Engineer: The binder covers a stretch of helix, the loop after it and neighbouring strands on a DUF7683 domain-containing protein from Pseudomonas. It is an antibody Fv, with heavy (HC) and light (LC) chains each numbered sequentially.

Target: MRYFLEAFDNETEFLLFKIEVSESYAGDLAKIMGWTEVQHGIEGYDLTEQQLLAIEGIVGRTLRDPGYTFQLTCNG

Starting binder: VH: QVQLVQSGAEVKKPGASVKVSCKASGYTFTRHAMHWVRQAPGQGLEWMGEIFPEFDKTNYNEKFKSRVTMTRDTSTSTVYMELSSLRSEDTAVYYCARERPLFRLDLWGQGTTVTVSS VL: DIQMTQSPSSLSASVGDRVTITCRASQGIDFALAWYQQKPGKAPKLLIYSASRLQTGVPSRFSGSGSGTDFTFTISSLQPEDIATYYCQQGYGSSFTFGQGTKLEIK

The predicted pose of the binder on its target:
């Protein structure tokens, strides 16, 4: 399973960037997202500010900006 | 008023350690990762690693991972970079830089010159 | 690590010229690329981020383009104060890496 963090501009809705989150964080991501089921590799989730904050703590990148929306995607 | 102020120049002998400080002011210190980038004389920029103060989360360049330690003190809004087992090739200017979203370093300290000579 | 190769390593141009610097990534980095200007004895200054976005306060003669592996930095009309070394930087991976730099001189 591959995980991607995607950022979108709130005004234009264009994709600003897409980065891979290491599969070694899969357990952490499941906890952050509250997943109770196995992911199928086709999913995309809009991230809340709280989920994004937790993801910052995992990956160590400055992500939060009020002008951006983030998704976490699962690709199998 | 937004600035990063680094500690002064250092002269060290091979085998010693150096600890450089970077004090942030004018913004919310804990909400931004802080990076360290060095530049040897006449050379380009070399990324050493980063610390995210809110989480005490570090990511190090593999080249330095065995010799570098980055720490922070949230009460003084200060990050530290310590490099051990110094060699002459560690002679460089060491910069701290603030991360903003989209992987940019928008605010830089003035630089700290570290000279390693026997 | 993702390697960043800048071209050319140095160049000379006249005031008013259009200047182009390129940066190539060893693998796809999407839009995760920034451009910096560094004048002698000074810290680098961010000009462009996310490949094409102009940092606040940076003159509009500076621009960037590209995605994936091939990126271009342009100064539309060179000014005397643009004498500097320019660096690209990728932020896609867990490590940042910089290009080796392009030294720009004015004839």
């Amino acid at each position: 399973m591959r995980y991607f963090l995607e950022a979108f501009d709130n005004e234009t809705e264009f994709l600003l960037f897409k980065i891979e989150v290491s599969e070694s964080y899969a357990g952490d991501l499941a906890k952050i997202m509250g997943w109770t089921e196995v992911q199928h590799g086709i999913e995309g989730y809009d991230l809340t500010e709280q989920q994004l904050l937790a993801i910052e703590g995992i990956v160590g990148r400055t992500l939060r900006d009020p002008g951006y929306t983030f998704q976490l995607t699962c690709n199998g | 008023q937004v600035q990063l102020v680094q500690s002064g120049a250092e002269v060290k002998k091979p085998g010693a350690s150096v600890k450089v400080s970077c004090k942030a002011s004018g913004y919310t210190f804990t909400r931004h990762a802080m990076h360290w980038v060095r530049q040897a004389p006449g050379q380009g920029l070399e990324w050493m690693g980063e610390i995210f103060p809110e989480f005490d989360k570090t990511n190090y360049n593999e080249k330095f991972k065995s010799r570098v330690t980055m720490t922070r003190d949230t009460s003084t809004s200060t990050v530290y970079m310590e490099l051990s087992s110094l060699r002459s090739e560690d002679t460089a200017v060491y910069y701290c830089a603030r991360e903003r979203p989209l992987f940019r370093l928008d605010l830089w300290g003035q630089g700290t010159t570290v000279t390693v000579s026997s | 690590d993702i390697q960043m190769t800048q071209s050319p390593s140095s160049l000379s141009a006249s005031v008013g010229d259009r200047v182009t610097i390129t940066c190539r990534a060893s693998q796809g980095i999407d839009f995760a690329l920034a451009w910096y200007q560094q004048k002698p004895g000074k810290a680098p200054k961010l000009l462009i981020y996310s490949a094409s976005r102009l940092q606040t306060g940076v003159p509009s003669r500076f621009s960037g383009s590209g995605s994936g592996t091939d990126f271009t930095f342009t100064i539309s009309s060179l000014q005397p104060e643009d004498i500097a070394t320019y660096y690209c930087q990728q932020g896609y991976g867990s490590s940042f890496t910089f290009g080796q730099g392009t030294k720009l001189e004015i004839k």

Analyst: All structures and outcomes here are model predictions, untested by experiment. Residues marked HC or LC are the binder's, and the best design so far is the parent sequence.

Engineer: Characterise the outcome of HC Ala33Val with LC Arg53Lys.

Analyst: Improved predicted binding, so this becomes the parent sequence. In CDR-H1, HC Val33 keeps the backbone hydrogen bond to target Thr62 and adds packing against Arg61, plausibly through its extra methyl groups. In CDR-L2, LC Lys53 loses the salt bridge to target Asp9, though later models restore it.

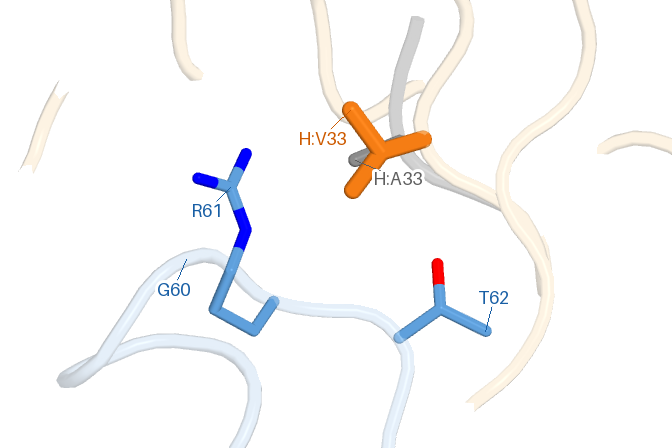
HC Ala33Val beside target Gly60, Arg61 and Thr62, with the old side chain gray, the new one orange and target residues blue. Throughout, dashed lines are the polar contacts of just the one model drawn; only those that persist from model to model count as bonds in the text.

Engineer: Is HC Arg31Gln with HC Phe55Gly worse than the parent sequence?

Analyst: Yes, it is predicted to be far worse. HC Arg31 pairs with target Glu49 and rests against the like-charged Arg64, while HC Phe55, in CDR-H2, covers helix residues Leu53, Glu56 and Gly57. The variant cannot be placed reliably, but glycine has no side chain to provide that cover.

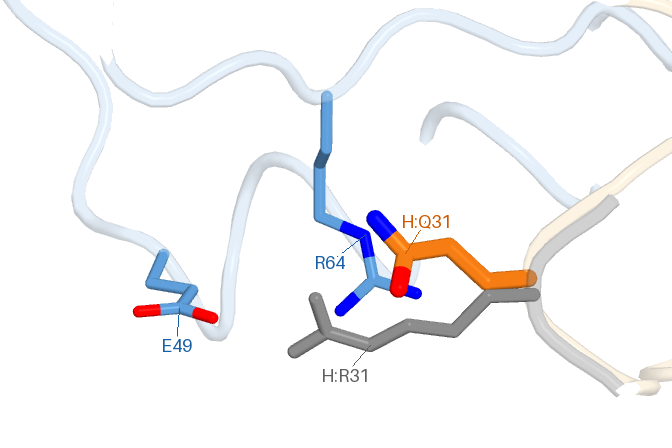
HC Arg31Gln with target Glu49 and Arg64.

Engineer: Evaluate HC Val33Ala with LC Ser94Lys.

Analyst: It probably underperforms the parent sequence. HC Ala33 keeps the bond to target Thr62 but gives up the Arg61 packing. LC position 94, in CDR-L3, only grazes target Arg61 either way. This supports valine, although the added positive charge could also matter.

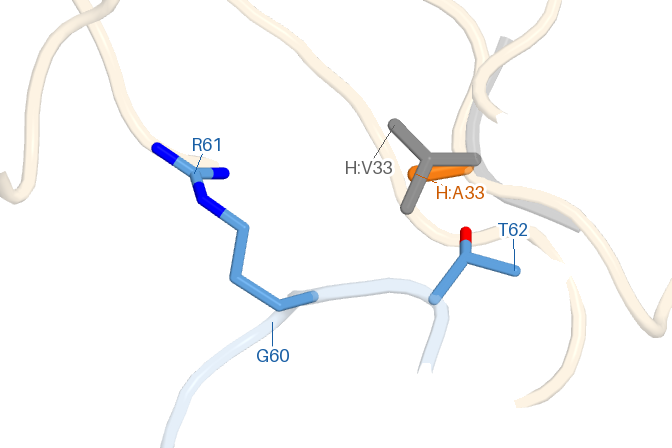
HC Val33Ala with target Gly60, Arg61 and Thr62.

Engineer: Is HC Phe103Leu with LC Tyr92Leu likely to hurt?

Analyst: No, it should help, and both are carried forward. HC Leu103, in CDR-H3, lets go of target Ile19 but keeps Phe17 and Arg61. LC Leu92 packs against target Phe17, where tyrosine had no lasting contact. The smaller hydrophobic pair may fit around that ring better.

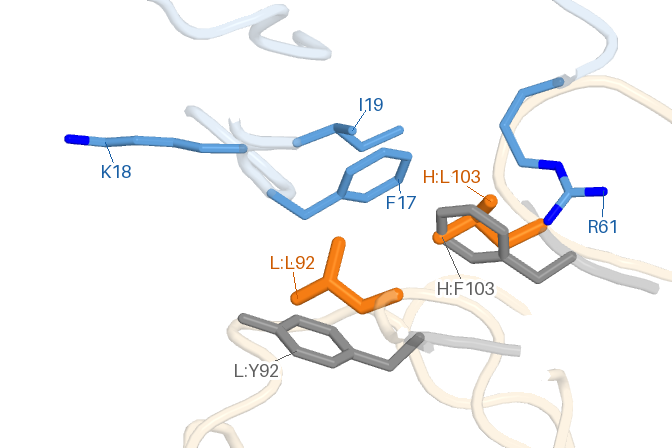
HC Phe103Leu and LC Tyr92Leu with target Phe17, Lys18, Ile19 and Arg61.

Engineer: Characterise HC Phe52Leu, Glu54Ile and Glu99Lys with LC Phe31Leu.

Analyst: Severely impaired predicted binding, with no dependable pose. In the parent sequence, HC Phe52 lies against target Glu56, Gly60 and Arg61, HC Glu54 skims Leu53, and LC Phe31 holds Leu16. HC Glu99 forms a salt bridge with target Arg61, so lysine there may bring repulsion, though no substitution is isolated.

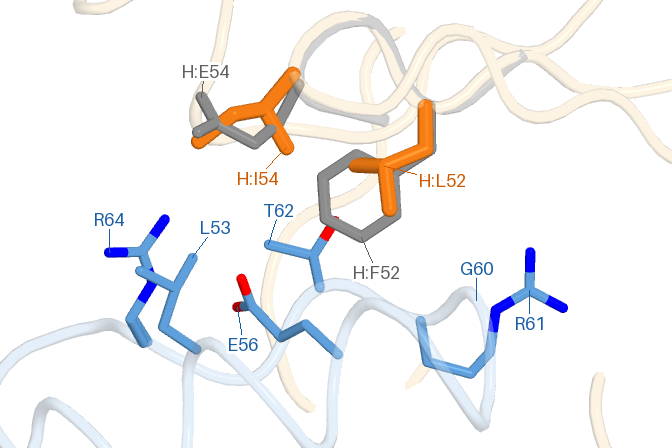
HC Phe52Leu and Glu54Ile laid onto the parent pose, with target Leu53, Glu56, Gly60, Arg61, Thr62 and Arg64.

Engineer: Is HC Arg31Gln with LC Phe96Trp worse?

Analyst: No, it is predicted to be equivalent, and the parent sequence stays. HC Gln31 packs against target Arg64 without the like charge, and LC Trp96, in CDR-L3, preserves aromatic contact with Arg61. Tolerance of glutamine suggests that HC Phe55Gly drove the earlier collapse.

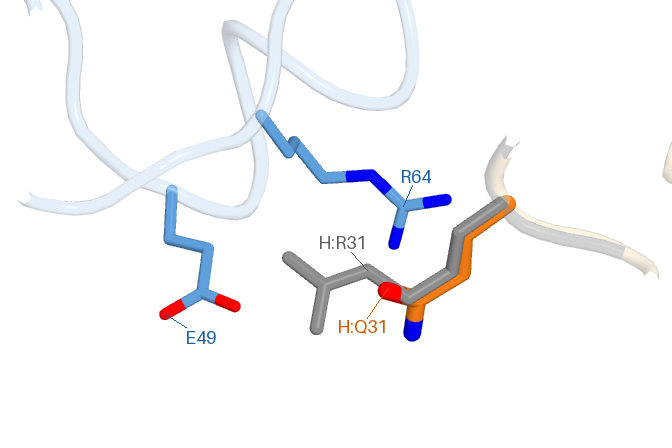
HC Arg31Gln with target Glu49 and Arg64.

Engineer: Evaluate HC Val33Thr and Pro101Ser with LC Tyr49Leu and Lys53Asn.

Analyst: It probably falls far below the parent sequence. HC Thr33 trades packing on target Arg61 for hydrogen bonds to the backbone. HC Pro101, in CDR-H3, nestles among target Thr62, Leu63, Asp65 and Tyr68, whereas serine reaches only Asp65. Framework residue LC Tyr49's hydrogen bond to target Tyr68 and LC Lys53's salt bridge both disappear. The new polar contacts apparently cannot compensate.

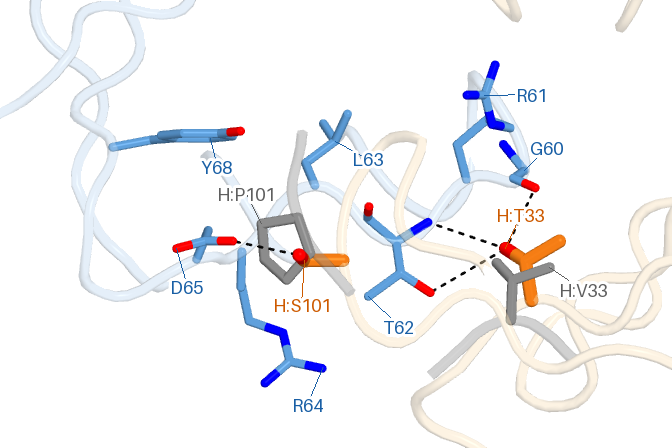
HC Pro101Ser and Val33Thr with target Gly60 through Asp65 and Tyr68.

Engineer: Are HC Arg31Glu and Leu103Ile with LC Asp30Trp and Ser50Trp likely to hurt?

Analyst: Yes, the predicted damage is large. HC Glu31 gains a salt bridge to target Arg64, but HC Ile103 loses Phe17. LC Asp30's hydrogen bond to the target Lys18 backbone and LC Ser50's contact with Leu16 vanish, and both tryptophans settle against Ile19. Their bulk may displace the binder.

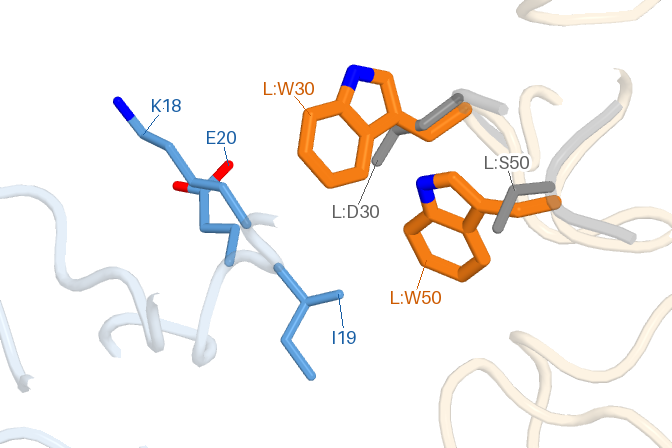
LC Asp30Trp and Ser50Trp, with the parent binder laid onto the new pose, beside target Lys18, Ile19 and Glu20.

Engineer: Characterise HC Lys57Arg with LC Phe31Thr.

Analyst: Impaired predicted binding. HC Arg57, in CDR-H2, keeps target Gly60 and adds a hydrogen bond to the Ile58 backbone. LC Thr31, in CDR-L1, keeps the backbone pairing with target Leu16 but exchanges ring packing for another hydrogen bond. Lost hydrophobic cover may be the cost, along with lost contacts to target Tyr68.

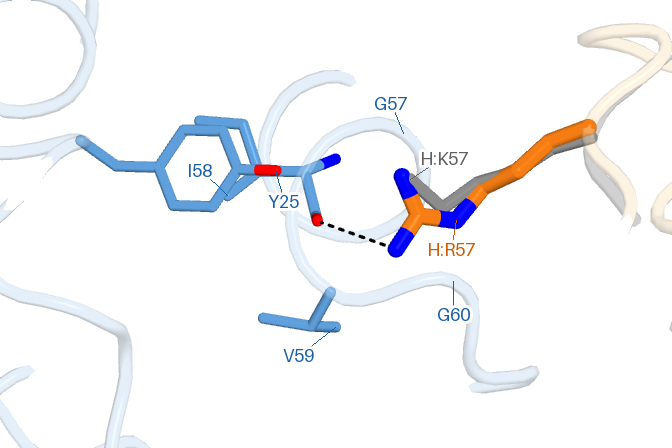
HC Lys57Arg with target Tyr25 and Gly57 through Gly60.

Engineer: Is HC Pro101Asp with LC Tyr49Trp, Lys53Tyr and Leu92Asp worse?

Analyst: Yes, far worse in the prediction. HC Asp101 brings negative charge beside target Asp65 and loses Leu63, while LC Asp92 abandons Phe17. LC Trp49 and Tyr53 reach target Leu16 but forfeit the bonds to Tyr68 and Asp9. Acids seem poorly suited to replacing these nonpolar contacts.

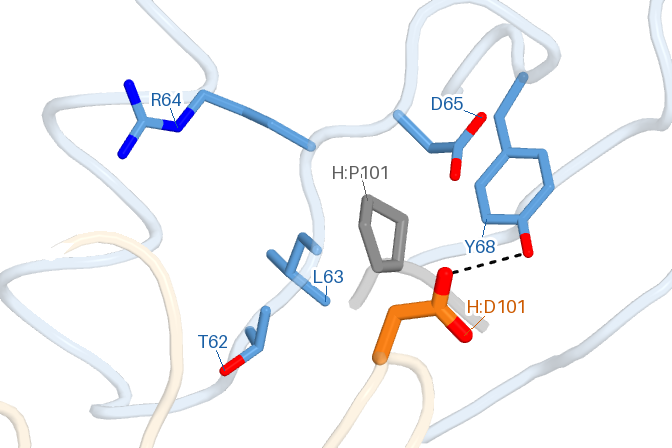
HC Pro101Asp with target Thr62 through Asp65 and Tyr68.

Engineer: Evaluate LC Ser50Ile with LC Phe96Ile.

Analyst: It probably underperforms the parent sequence. LC Ile50, in CDR-L2, extends from target Leu16 to Phe17, but LC Ile96 no longer reaches Arg61, and hydrogen bonds to Tyr68 disappear. An aromatic face may suit the arginine better.

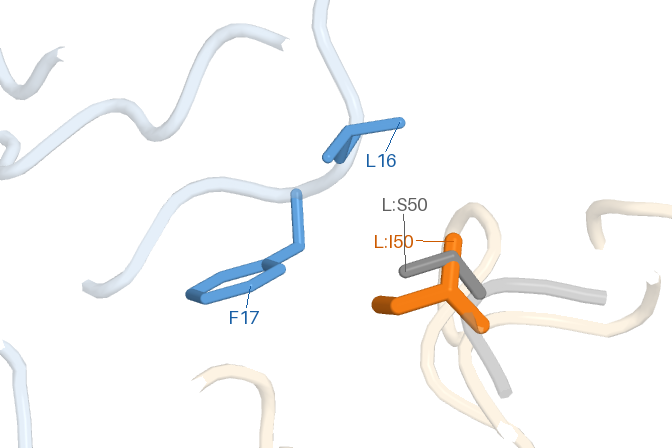
LC Ser50Ile with target Leu16 and Phe17.

Engineer: Are HC Glu54Leu, Arg100Lys and Leu102Pro with LC Leu92Tyr likely to hurt?

Analyst: Yes, they likely hurt a great deal. HC Pro102 keeps target Phe17 but loses leucine's reach to Leu16 and Tyr68, and may reshape CDR-H3. HC Lys100 drops the salt bridge to target Asp65, LC Tyr92 leaves Phe17, and HC Leu54 remains peripheral.

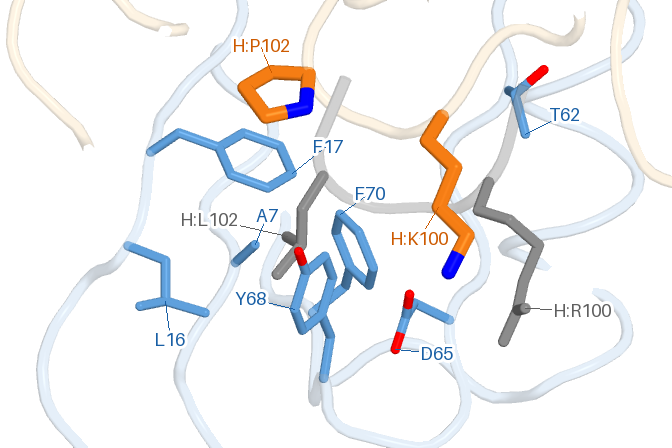
HC Leu102Pro and Arg100Lys with target Ala7, Leu16, Phe17, Thr62, Asp65, Tyr68 and Phe70.

Engineer: Characterise HC Glu50Phe, Pro101Val and Arg104Tyr with LC Ser50Met.

Analyst: Impaired predicted binding. HC Phe50, in CDR-H2, replaces a salt bridge to target Arg61 with packing, and HC Val101 loses Thr62. HC Tyr104 preserves the hydrogen bond to target Tyr68, while LC Met50 spreads onto Phe17 and Tyr68. The lost charge pairing may outweigh that added coverage.

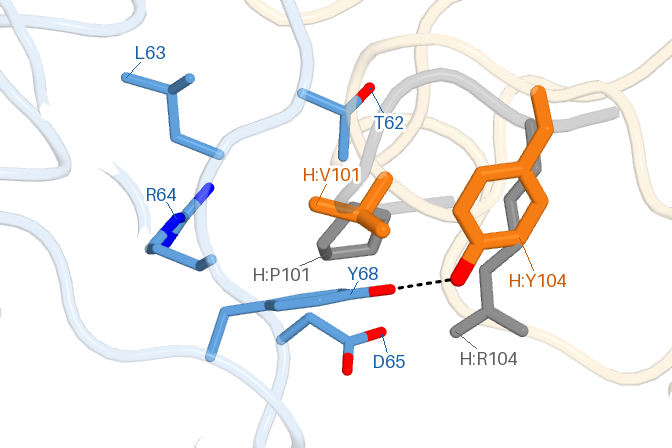
HC Pro101Val and Arg104Tyr with target Thr62 through Asp65 and Tyr68.

Engineer: Is HC Arg31Gln, Glu54Tyr and Arg100Lys with LC Phe96Trp worse?

Analyst: No, it is predicted to be better and becomes the parent sequence. HC Tyr54 packs against target Leu53, which glutamate only brushed, and HC Lys100 keeps the Asp65 salt bridge this time. HC Gln31 and LC Trp96 retain their packing and were neutral together before. That points to the other pair, plausibly the tyrosine ring covering the helix.

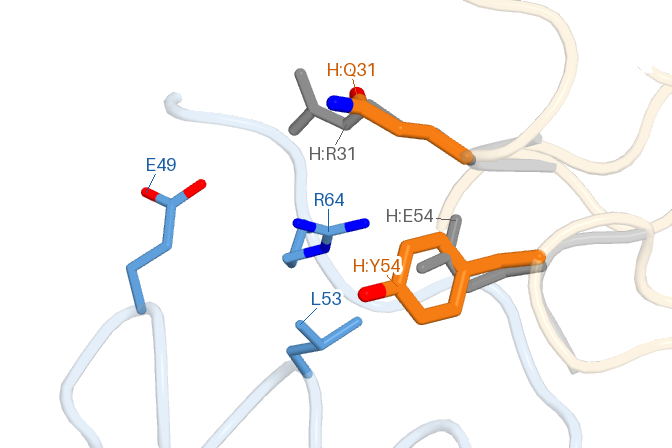
HC Arg31Gln and Glu54Tyr with target Glu49, Leu53 and Arg64.

Engineer: Evaluate HC Lys57Ile with HC Leu103Phe.

Analyst: It probably underperforms the parent sequence. HC Ile57 touches target Gly57 but cannot replace lysine's hydrogen bonds to the Gly57 and Ile58 backbone. HC Phe103 regains target Ile19, yet neighbouring HC Leu102 loses Phe70. Either substitution could be responsible.

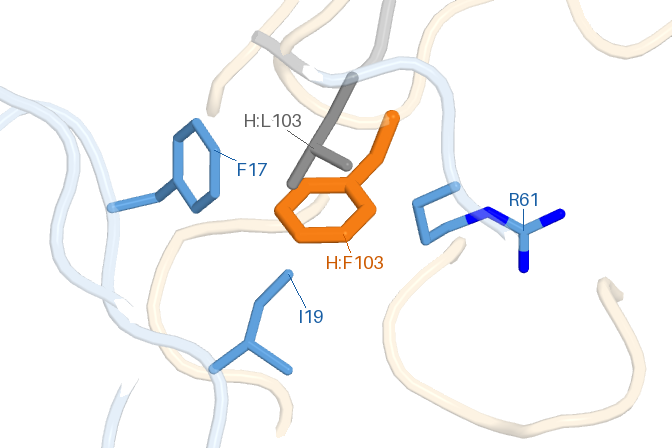
HC Leu103Phe with target Phe17, Ile19 and Arg61.

Engineer: Which design is best overall?

Analyst: The one carrying HC Arg31Gln, Ala33Val, Glu54Tyr, Arg100Lys and Phe103Leu with LC Arg53Lys, Tyr92Leu and Phe96Trp. It is predicted to bind far better than the start, with a confidently modelled interface.

Final binder: VH: QVQLVQSGAEVKKPGASVKVSCKASGYTFTQHVMHWVRQAPGQGLEWMGEIFPYFDKTNYNEKFKSRVTMTRDTSTSTVYMELSSLRSEDTAVYYCAREKPLLRLDLWGQGTTVTVSS VL: DIQMTQSPSSLSASVGDRVTITCRASQGIDFALAWYQQKPGKAPKLLIYSASKLQTGVPSRFSGSGSGTDFTFTISSLQPEDIATYYCQQGLGSSWTFGQGTKLEIK

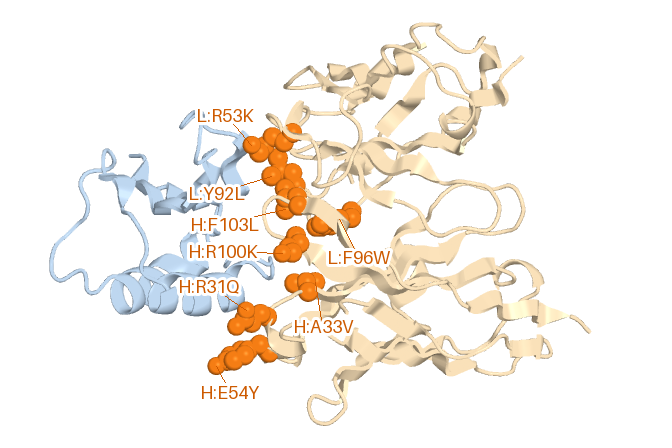
The whole final complex, with the target pale blue, the binder pale orange and side chains that differ from the start as orange spheres.

Engineer: What does this target want from a binder?

Analyst: The predictions favor surrounding target Arg61 with acids at HC 50 and 99, aromatics at HC 52 and LC 96, and valine at HC 33. On the helix they favor rings at HC 54 and 55, with HC Lys57 bonding to the backbone. The target's Leu16 and Phe17 patch suits leucines at HC 102, HC 103 and LC 92, plus LC Phe31. HC Pro101 fits the loop, while HC Lys100 and LC Lys53 complement target Asp65 and Asp9.

They disfavor glycine at HC 55, polar residues at HC 101, proline at HC 102, bulk at LC 30 and 50, and removing the acids beside target Arg61. Because substitutions come in groups, each single-position preference remains an inference.